# A nanobody interface with a plasmid stabilization protein

A surface that mixes hydrocarbon with charge poses a chemical problem: a binder must cover the nonpolar side chains without leaving their charged neighbours stripped of water and unpaired. This site, on a plasmid stabilization protein from Alphaproteobacteria, spreads such a mixture across helices and a strand.

Target sequence: MKLALSRAAAAELDELLGYVGERNPSAAAHVEASLRQTFDRICRYPEAAERVEQRPAVRRVPLVRYPYVIYYELSPDTVTILRILHGARRQPWSAEGDEP

Starting nanobody: QVQLVESGGGLVQAGGSLRLSCAASGYTSSIYAMGWYRQAPGKERELVAGIIWFVGITYYADSVKGRFTISRDNAKNTVYLQMNSLKPEDTAVYYCAAKLLRGLREPYWGQGTQVTVSS

The two are predicted to dock like this:
């Protein structure tokens, strides 16, 4: 499976690694390793992850050991990472996320 | 600590192609992302394409999707931008950027290379 990032996911990855790297470079290296491990598992088992209720074409996977959730979609040959969000933030496409 | 050397810019007719190169040297082991930005006169510098170094994942601005391809050569610590179907609005100074896991969040920048697309 090929792996791609949306613009939103690329910006979120940059913010995550940049933020952690400024404060604790050793922790940033561990987060990077966890991201690599998680992306590899998604590419090996792309249909194993839980679907998002409001957007069933979208799947979600927790980042190993860190409070982030990776959202992605599938095409026949590509996994596209849509979002990388902190687990305490409201989920994309949720009813709570649509409130004024 | 990290030096970026760009090459491959120039003048090209609309519909033509160019390939940009950026070689990274120095303390490159903590680079987590490399990419290309561009800045036209009187405009802000904008992202064109990037690659997440440790997994090789690529991402693109909507304006260049399908026309530009970013790639890498790990052995040379080099990133490439293949620019096809060039348009006059692609005219800009193109800057290579590298982001490191340590230090400030601001990227290291190359010197820039001019790309001019004539109609």
């Amino acid at each position: 499976m090929k792996l791609a990032l949306s613009r939103a996911a690329a910006a979120e990855l940059d913010e995550l690694l940049g933020y952690v790297g400024e404060r604790n470079p050793s922790a940033a290296a561990h987060v990077e390793a966890s991201l690599r491990q998680t992306f590899d598992r998604i590419c090996r088992y792309p249909e194993a992850a839980e679907r998002v209720e409001q957007r069933p074409a979208v799947r979600r996977v927790p980042l190993v050991r860190y409070p982030y959730v990776i959202y992605y979609e599938l095409s026949p040959d590509t996994v596209t990472i849509l979002r990388i969000l902190h687990g305490a933030r409201r989920q994309p496409w949720s009813a709570e996320g649509d409130e004024p | 600590q990290v030096q970026l050397v760009e090459s491959g810019g120039g003048l090209v007719q609309a519909g033509g192609s160019l390939r940009l190169s950026c070689a990274a040297s120095g303390y490159t082991s903590s680079i987590y992302a490399m990419g290309w930005y561009r800045q036209a006169p009187g405009k802000e510098r904008e992202l064109v394409a990037g690659i997440i170094w440790f997994v090789g994942i690529t991402y693109y601005a909507d304006s260049v999707k399908g026309r530009f391809t970013i790639s890498r050569d790990n052995a040379k610590n080099t990133v490439y931008l293949q620019m096809n179907s060039l348009k006059p609005e692609d005219t800009a100074v193109y800057y290579c950027a590298a982001k490191l896991l340590r230090g400030l969040r601001e990227p290291y920048w190359g010197q820039g290379t001019q790309v001019t697309v004539s109609s």

All structures and binding outcomes here are computed rather than measured. Numbering is sequential along each chain and follows no antibody scheme. Each variant is built on and compared with the template, the best design so far.

## The CDR loops and the target helices

V55Y+R105T alters two binder loops: V55 in CDR2 rests on target F39, while R105 in CDR3 lies against target G18 and E22, with a backbone hydrogen bond to the latter. In silico, the pair looks like a downgrade. No reliable bound arrangement emerges, so crowding by tyrosine and loss of the arginine's contacts are only possible explanations.

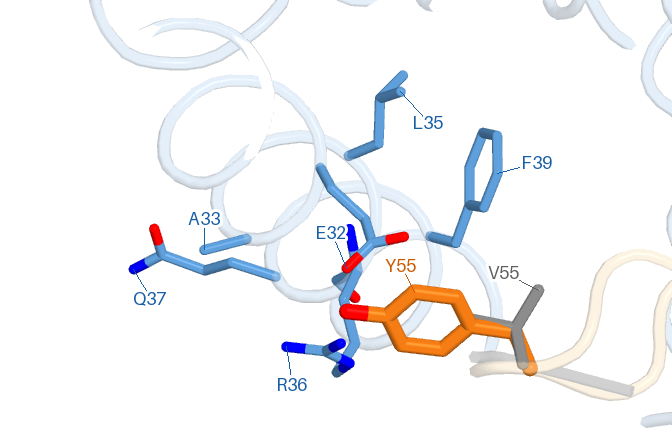
V55Y overlaid on the template's pose, with the old side chain gray, the new one orange and target residues, including R36 and F39, blue. The close-ups each come from a single predicted structure, whose polar contacts are dashed; a bond that most other predictions lack is treated as absent in the text.

In I52V+L101R+G103R, the outgoing I52 touches target L13, L101 meets target L17 and E32, and G103 grazes target G21 and E22. The prediction is a probable gain in affinity, and this variant becomes the template. V52 retains its partner, R101 forms a salt bridge with target E32, and R103 makes no lasting contact. Binder F54 and L104 now reach target L17, although some packing elsewhere is lost. Pairing the glutamate's charge plausibly helps, but no edit is isolated.

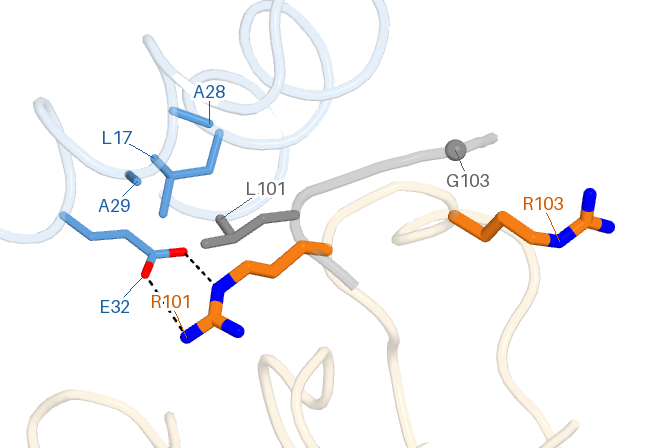
L101R and G103R with target L17, A28, A29 and E32.

V55I+R103N+R105K changes a valine lying against target R36 and F39, the unengaged R103, and R105, which now only brushes target E22. The combination is predicted to preserve affinity, and the template stays. I55 touches only target R36, neither N103 nor K105 finds a steady partner, and binder F54 leaves target L17. These small losses appear tolerable or offset.

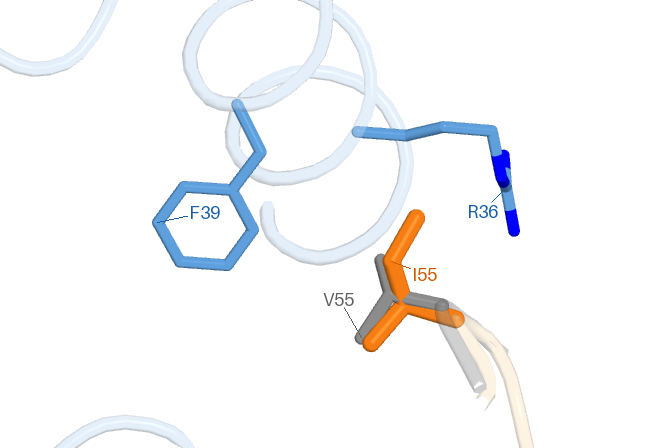
V55I with target R36 and F39.

A33S+V55I pairs the same edit beside target R36 and F39 with one at a CDR1 alanine lacking stable target contact. Its computed affinity comes out ahead of the template's, and both edits are carried forward. I55 keeps both of the valine's partners and S33 gains none, so the contacts do not explain the improvement.

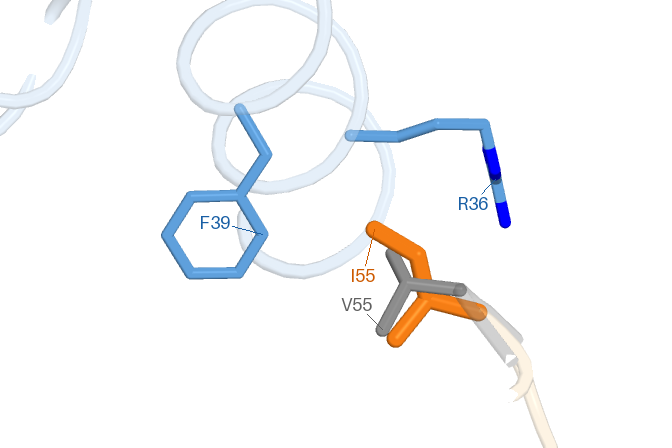
V55I beside target R36 and F39.

E106K reverses the charge of a CDR3 residue with no persistent target partner. In comparison to the template, the variant shows no change in predicted affinity and is set aside. The lysine is equally unengaged, which probably makes its charge unimportant.

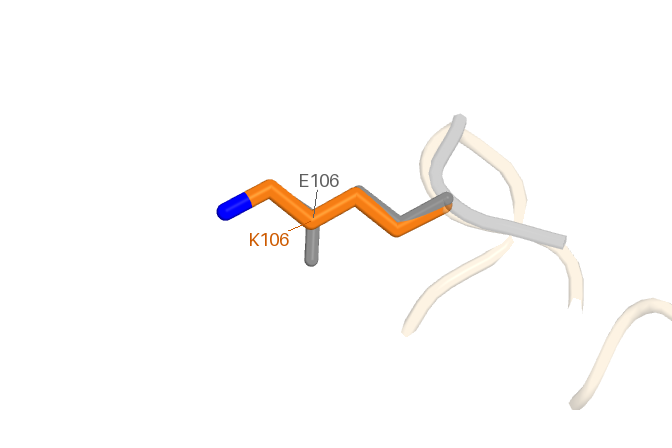
E106K, with no target residue near enough to draw.

## The target strand and the neighbouring helical face

Y59L replaces a CDR2 tyrosine that covers target L5 and A10. When it is modelled, the complex is essentially unaffected, and the template keeps tyrosine. Leucine holds only the contact with target L5, suggesting that neither the aromatic ring nor its reach to A10 is essential.

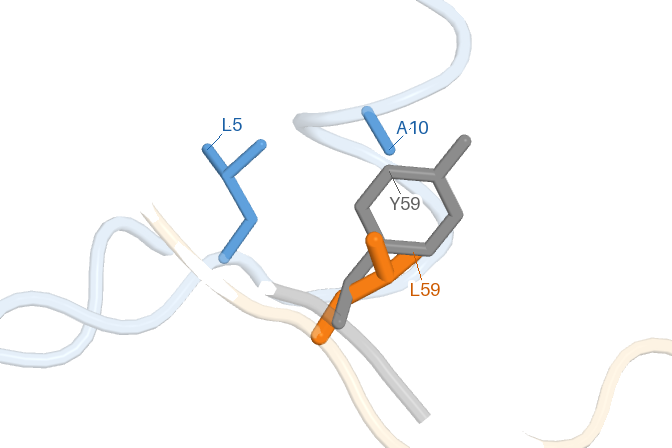
Y59L with target L5 and A10.

R101Y+L104P exchanges the arginine paired with target E32 and a leucine resting on target D14 and L17. Checked computationally, this looks like a weaker binder. Y101 lies against target L17, A28 and E32 and hydrogen-bonds to the glutamate, while P104 touches target G18. A neutral hydrogen bond may be a poor substitute for the salt bridge, or proline may sacrifice useful packing and constrain the loop.

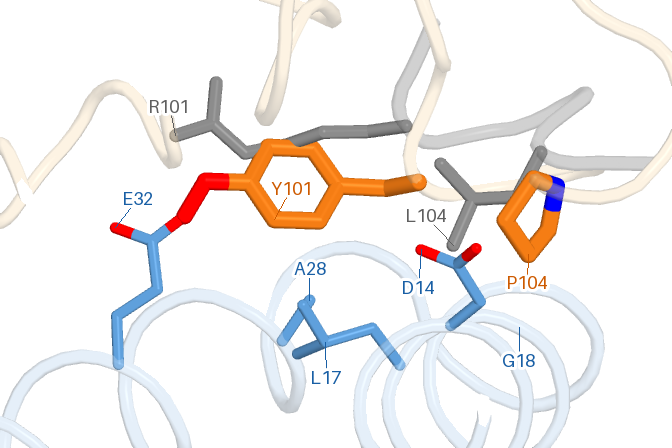
R101Y and L104P with target D14, L17, G18, A28 and E32.

I57A shortens a CDR2 side chain that contacts target L3, A4 and L5 in the strand, as well as F39. The calculation points to a large gain in affinity, and the edit enters the template. Alanine still touches target L3 and L5, while binder I55 gains packing against L3 and binder T58 gains a backbone-to-backbone hydrogen bond with it. The branched isoleucine probably holds the main chains apart, whereas a methyl group lets them pair as neighbouring strands do.

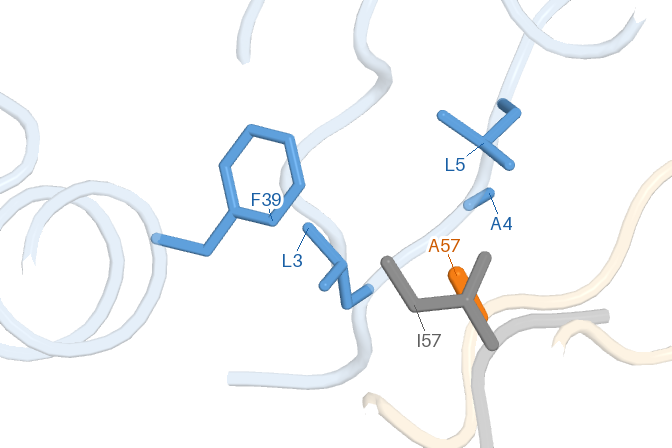
I57A with target L3, A4, L5 and F39.

A57V+R101L enlarges that alanine beside target L3 and L5 and removes the arginine bridging to target E32. Compared with the template, it is predicted to reduce affinity sharply. V57 adds contact with target A4, but binder T58 loses its backbone bond to L3, consistent with bulk obstructing strand pairing. L101 settles on target L17 and A28 without a salt bridge. Binder Y32 also loses its hydrogen bond to target D14, and binder F54 its contact with L17. Either edit could contribute.

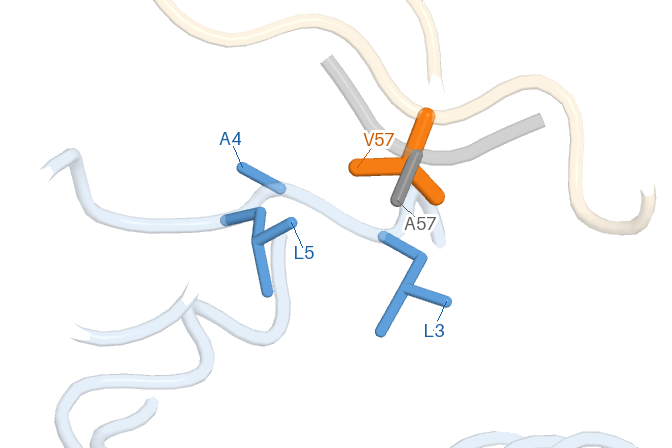
A57V with target L3, A4 and L5.

## The aromatic side chains of CDR1 and CDR2

Y32H+F54Q+G56L replaces two rings and a glycine. Y32 hydrogen-bonds to target D14 and touches L17, F54 sits among target L17, E32 and L35, and G56 skims target L3. The variant's modelled affinity comes out far behind the template's. H32 keeps the hydrogen bond and shifts to target L13, Q54 only grazes target E32 and R36, and L56 remains marginal. Lost packing between the phenyl ring and the target leucines is a likely cause.

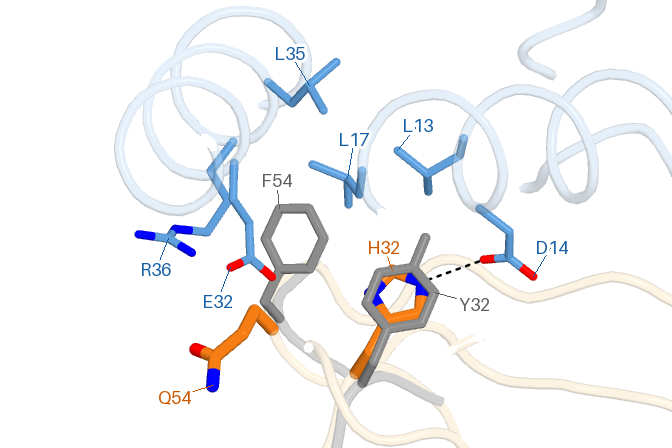
Y32H and F54Q with target L13, D14, L17, E32, L35 and R36.

Y32H+F54H+R101K changes the same rings, both touching target L17, together with the arginine at target E32. Relative to the template, this binder shows a large loss of predicted affinity. H32 still bonds to target D14 and K101 preserves the salt bridge, but H54 scarcely reaches the target and binder I55 leaves target L3. Because the polar links survive, suspicion falls on the smaller, more polar ring at position 54.

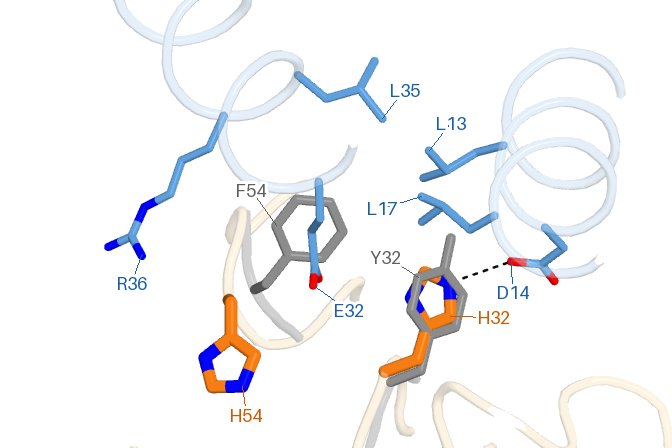
Y32H and F54H with target L13, D14, L17, E32, L35 and R36.

F54N+L104K puts polar groups in place of the phenylalanine at target L17, E32 and L35 and the leucine at target D14, L17 and G18. When the pair is modelled, the complex is destabilized. N54 makes only glancing contacts and K104 none that persist. Other binder residues gain some packing, apparently too little to replace two hydrophobic partners of target L17.

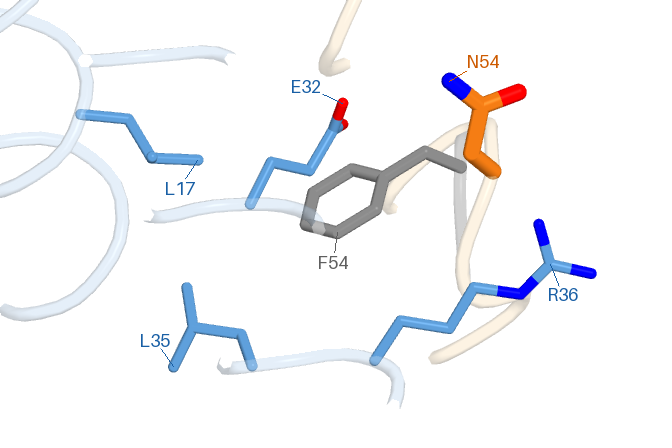
F54N with target L17, E32, L35 and R36.

Y32H+T58Y alters the tyrosine at target D14 and L17 and a threonine whose backbone pairs with target L3 and L5. In silico, the result looks even, and neither edit is retained. H32 maintains the bond to target D14, while Y58 keeps the backbone pairing and adds packing on target K2, L3 and A4. Preserved hydrogen bonding may explain the tolerance, which also suggests that Y32H is not the main cause of the earlier losses.

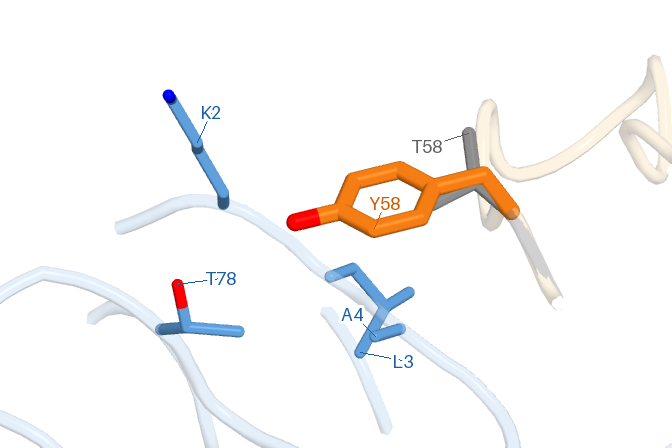
T58Y with target K2, L3, A4 and T78.

F54W alone enlarges the ring lying among target L17, E32 and L35. The prediction reads as a probable loss in affinity. Tryptophan keeps those partners and adds packing and a backbone hydrogen bond to target R36, which binder I55 no longer touches. The indole may fit less comfortably and displace its neighbour, although the contacts alone do not settle this.

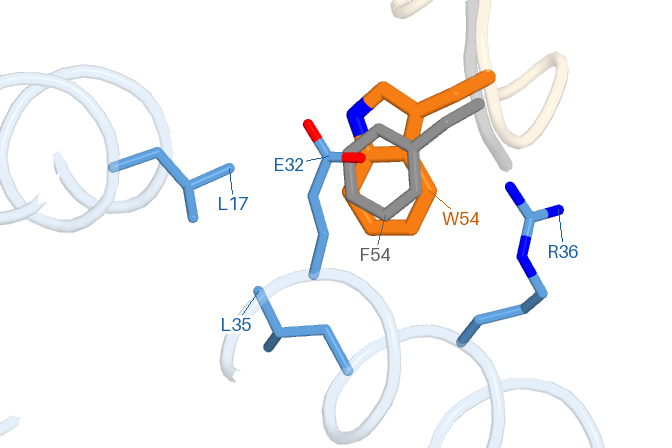
F54W with target L17, E32, L35 and R36.

## CDR2 between strand and helix

F54S+A57K+Y59R changes the ring at target L17, E32 and L35, the alanine at target L3 and L5, and the tyrosine at target L5 and A10. Together these edits are predicted to reduce affinity greatly. The binder cannot be placed with confidence, so new contacts are unknown. Removing a ring while bringing charges against nonpolar surface is plausibly costly.

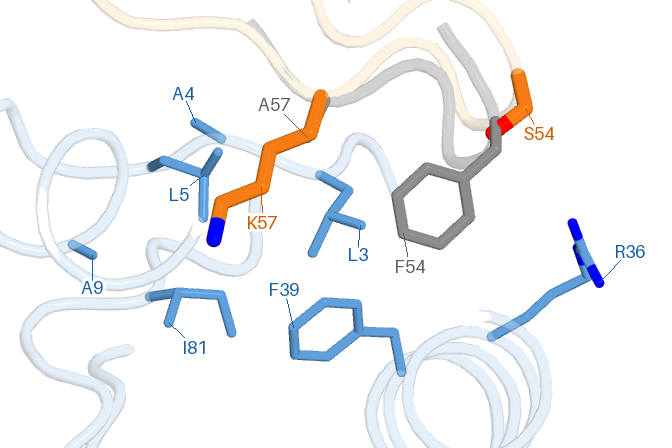
F54S and A57K overlaid on the template's pose, near target L3, A4, L5, R36 and F39.

I55F+R101Q replaces the isoleucine touching target L3, R36 and F39 and neutralizes the partner of target E32. Set against the template, its computed affinity falls far behind. F55 trades target L3 for L13 and L35, while binder F54 moves off both L17 and L35 and onto R36. Q101 offers the glutamate only a hydrogen bond. Competition between adjacent rings and the missing charge pair could each be responsible.

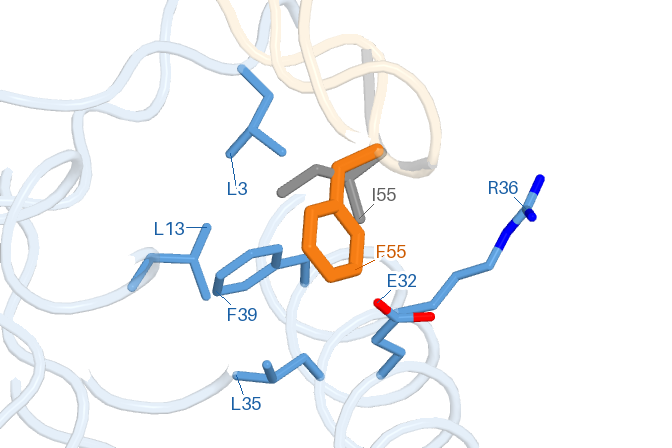
I55F with target L3, L13, E32, L35, R36 and F39.

A57P+Y59R+L104G edits two residues that together cover target L3, L5 and A10, plus the leucine on target D14, L17 and G18. In comparison to the template, the variant shows a steep loss of expected affinity. No dependable pose is available to explain it. Proline may distort the pairing backbone, arginine may suit the nonpolar patch poorly, and glycine has no side chain to pack.

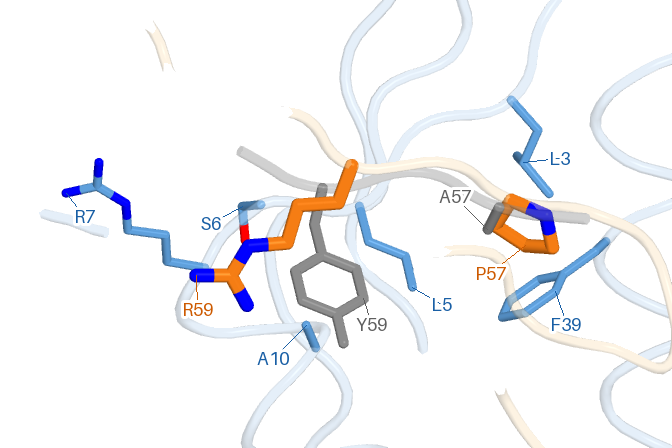
Y59R and A57P with target L3, L5, S6, R7, A10 and F39.

## The interface as a whole

The best design overall is the variant that introduces I57A, carrying A33S+I52V+V55I+I57A+L101R+G103R in total. Its interface is modelled with confidence, and it is predicted to bind far better than the starting nanobody.

Final sequence: QVQLVESGGGLVQAGGSLRLSCAASGYTSSIYSMGWYRQAPGKERELVAGIVWFIGATYYADSVKGRFTISRDNAKNTVYLQMNSLKPEDTAVYYCAAKLRRRLREPYWGQGTQVTVSS

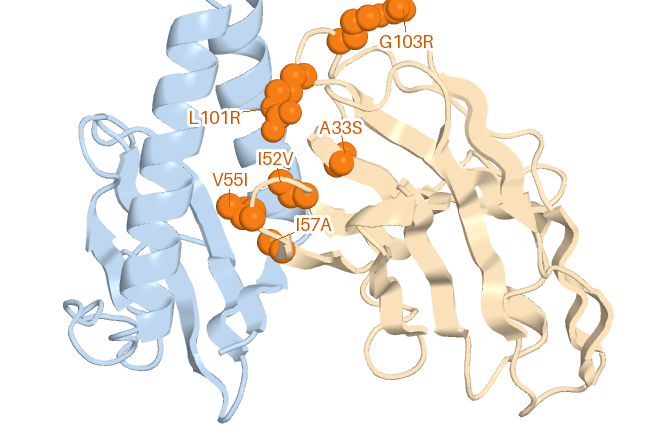
The final complex, with the target pale blue, the binder pale orange and side chains that differ from the start as orange spheres.

The predictions favor a binder whose CDR2 backbone pairs with target L3 and L5 through position 58. Alanine at 57 is the clearest single improvement, probably because it allows that approach. On the helices, they favor phenylalanine at binder position 54 against target L17 and L35, a medium aliphatic residue at 55 against target F39, and leucine at 104 against target L17, with binder V52 covering target L13.

Around this core, the favored design pairs binder R101 with target E32, K99 with target D14 and R105 with target E22, and has a hydrogen-bonding residue at 32. Support for a positive charge at 101 comes only from combined edits, and K99 is untested. Binder positions 32, 58, 59 and 106 appear to tolerate some change.

The predictions argue against tryptophan at 54 and, less directly, against polar residues at 54, aromatic bulk at 55, anything larger than alanine at 57, arginine at 59, a neutral residue at 101 and loss of the leucine at 104.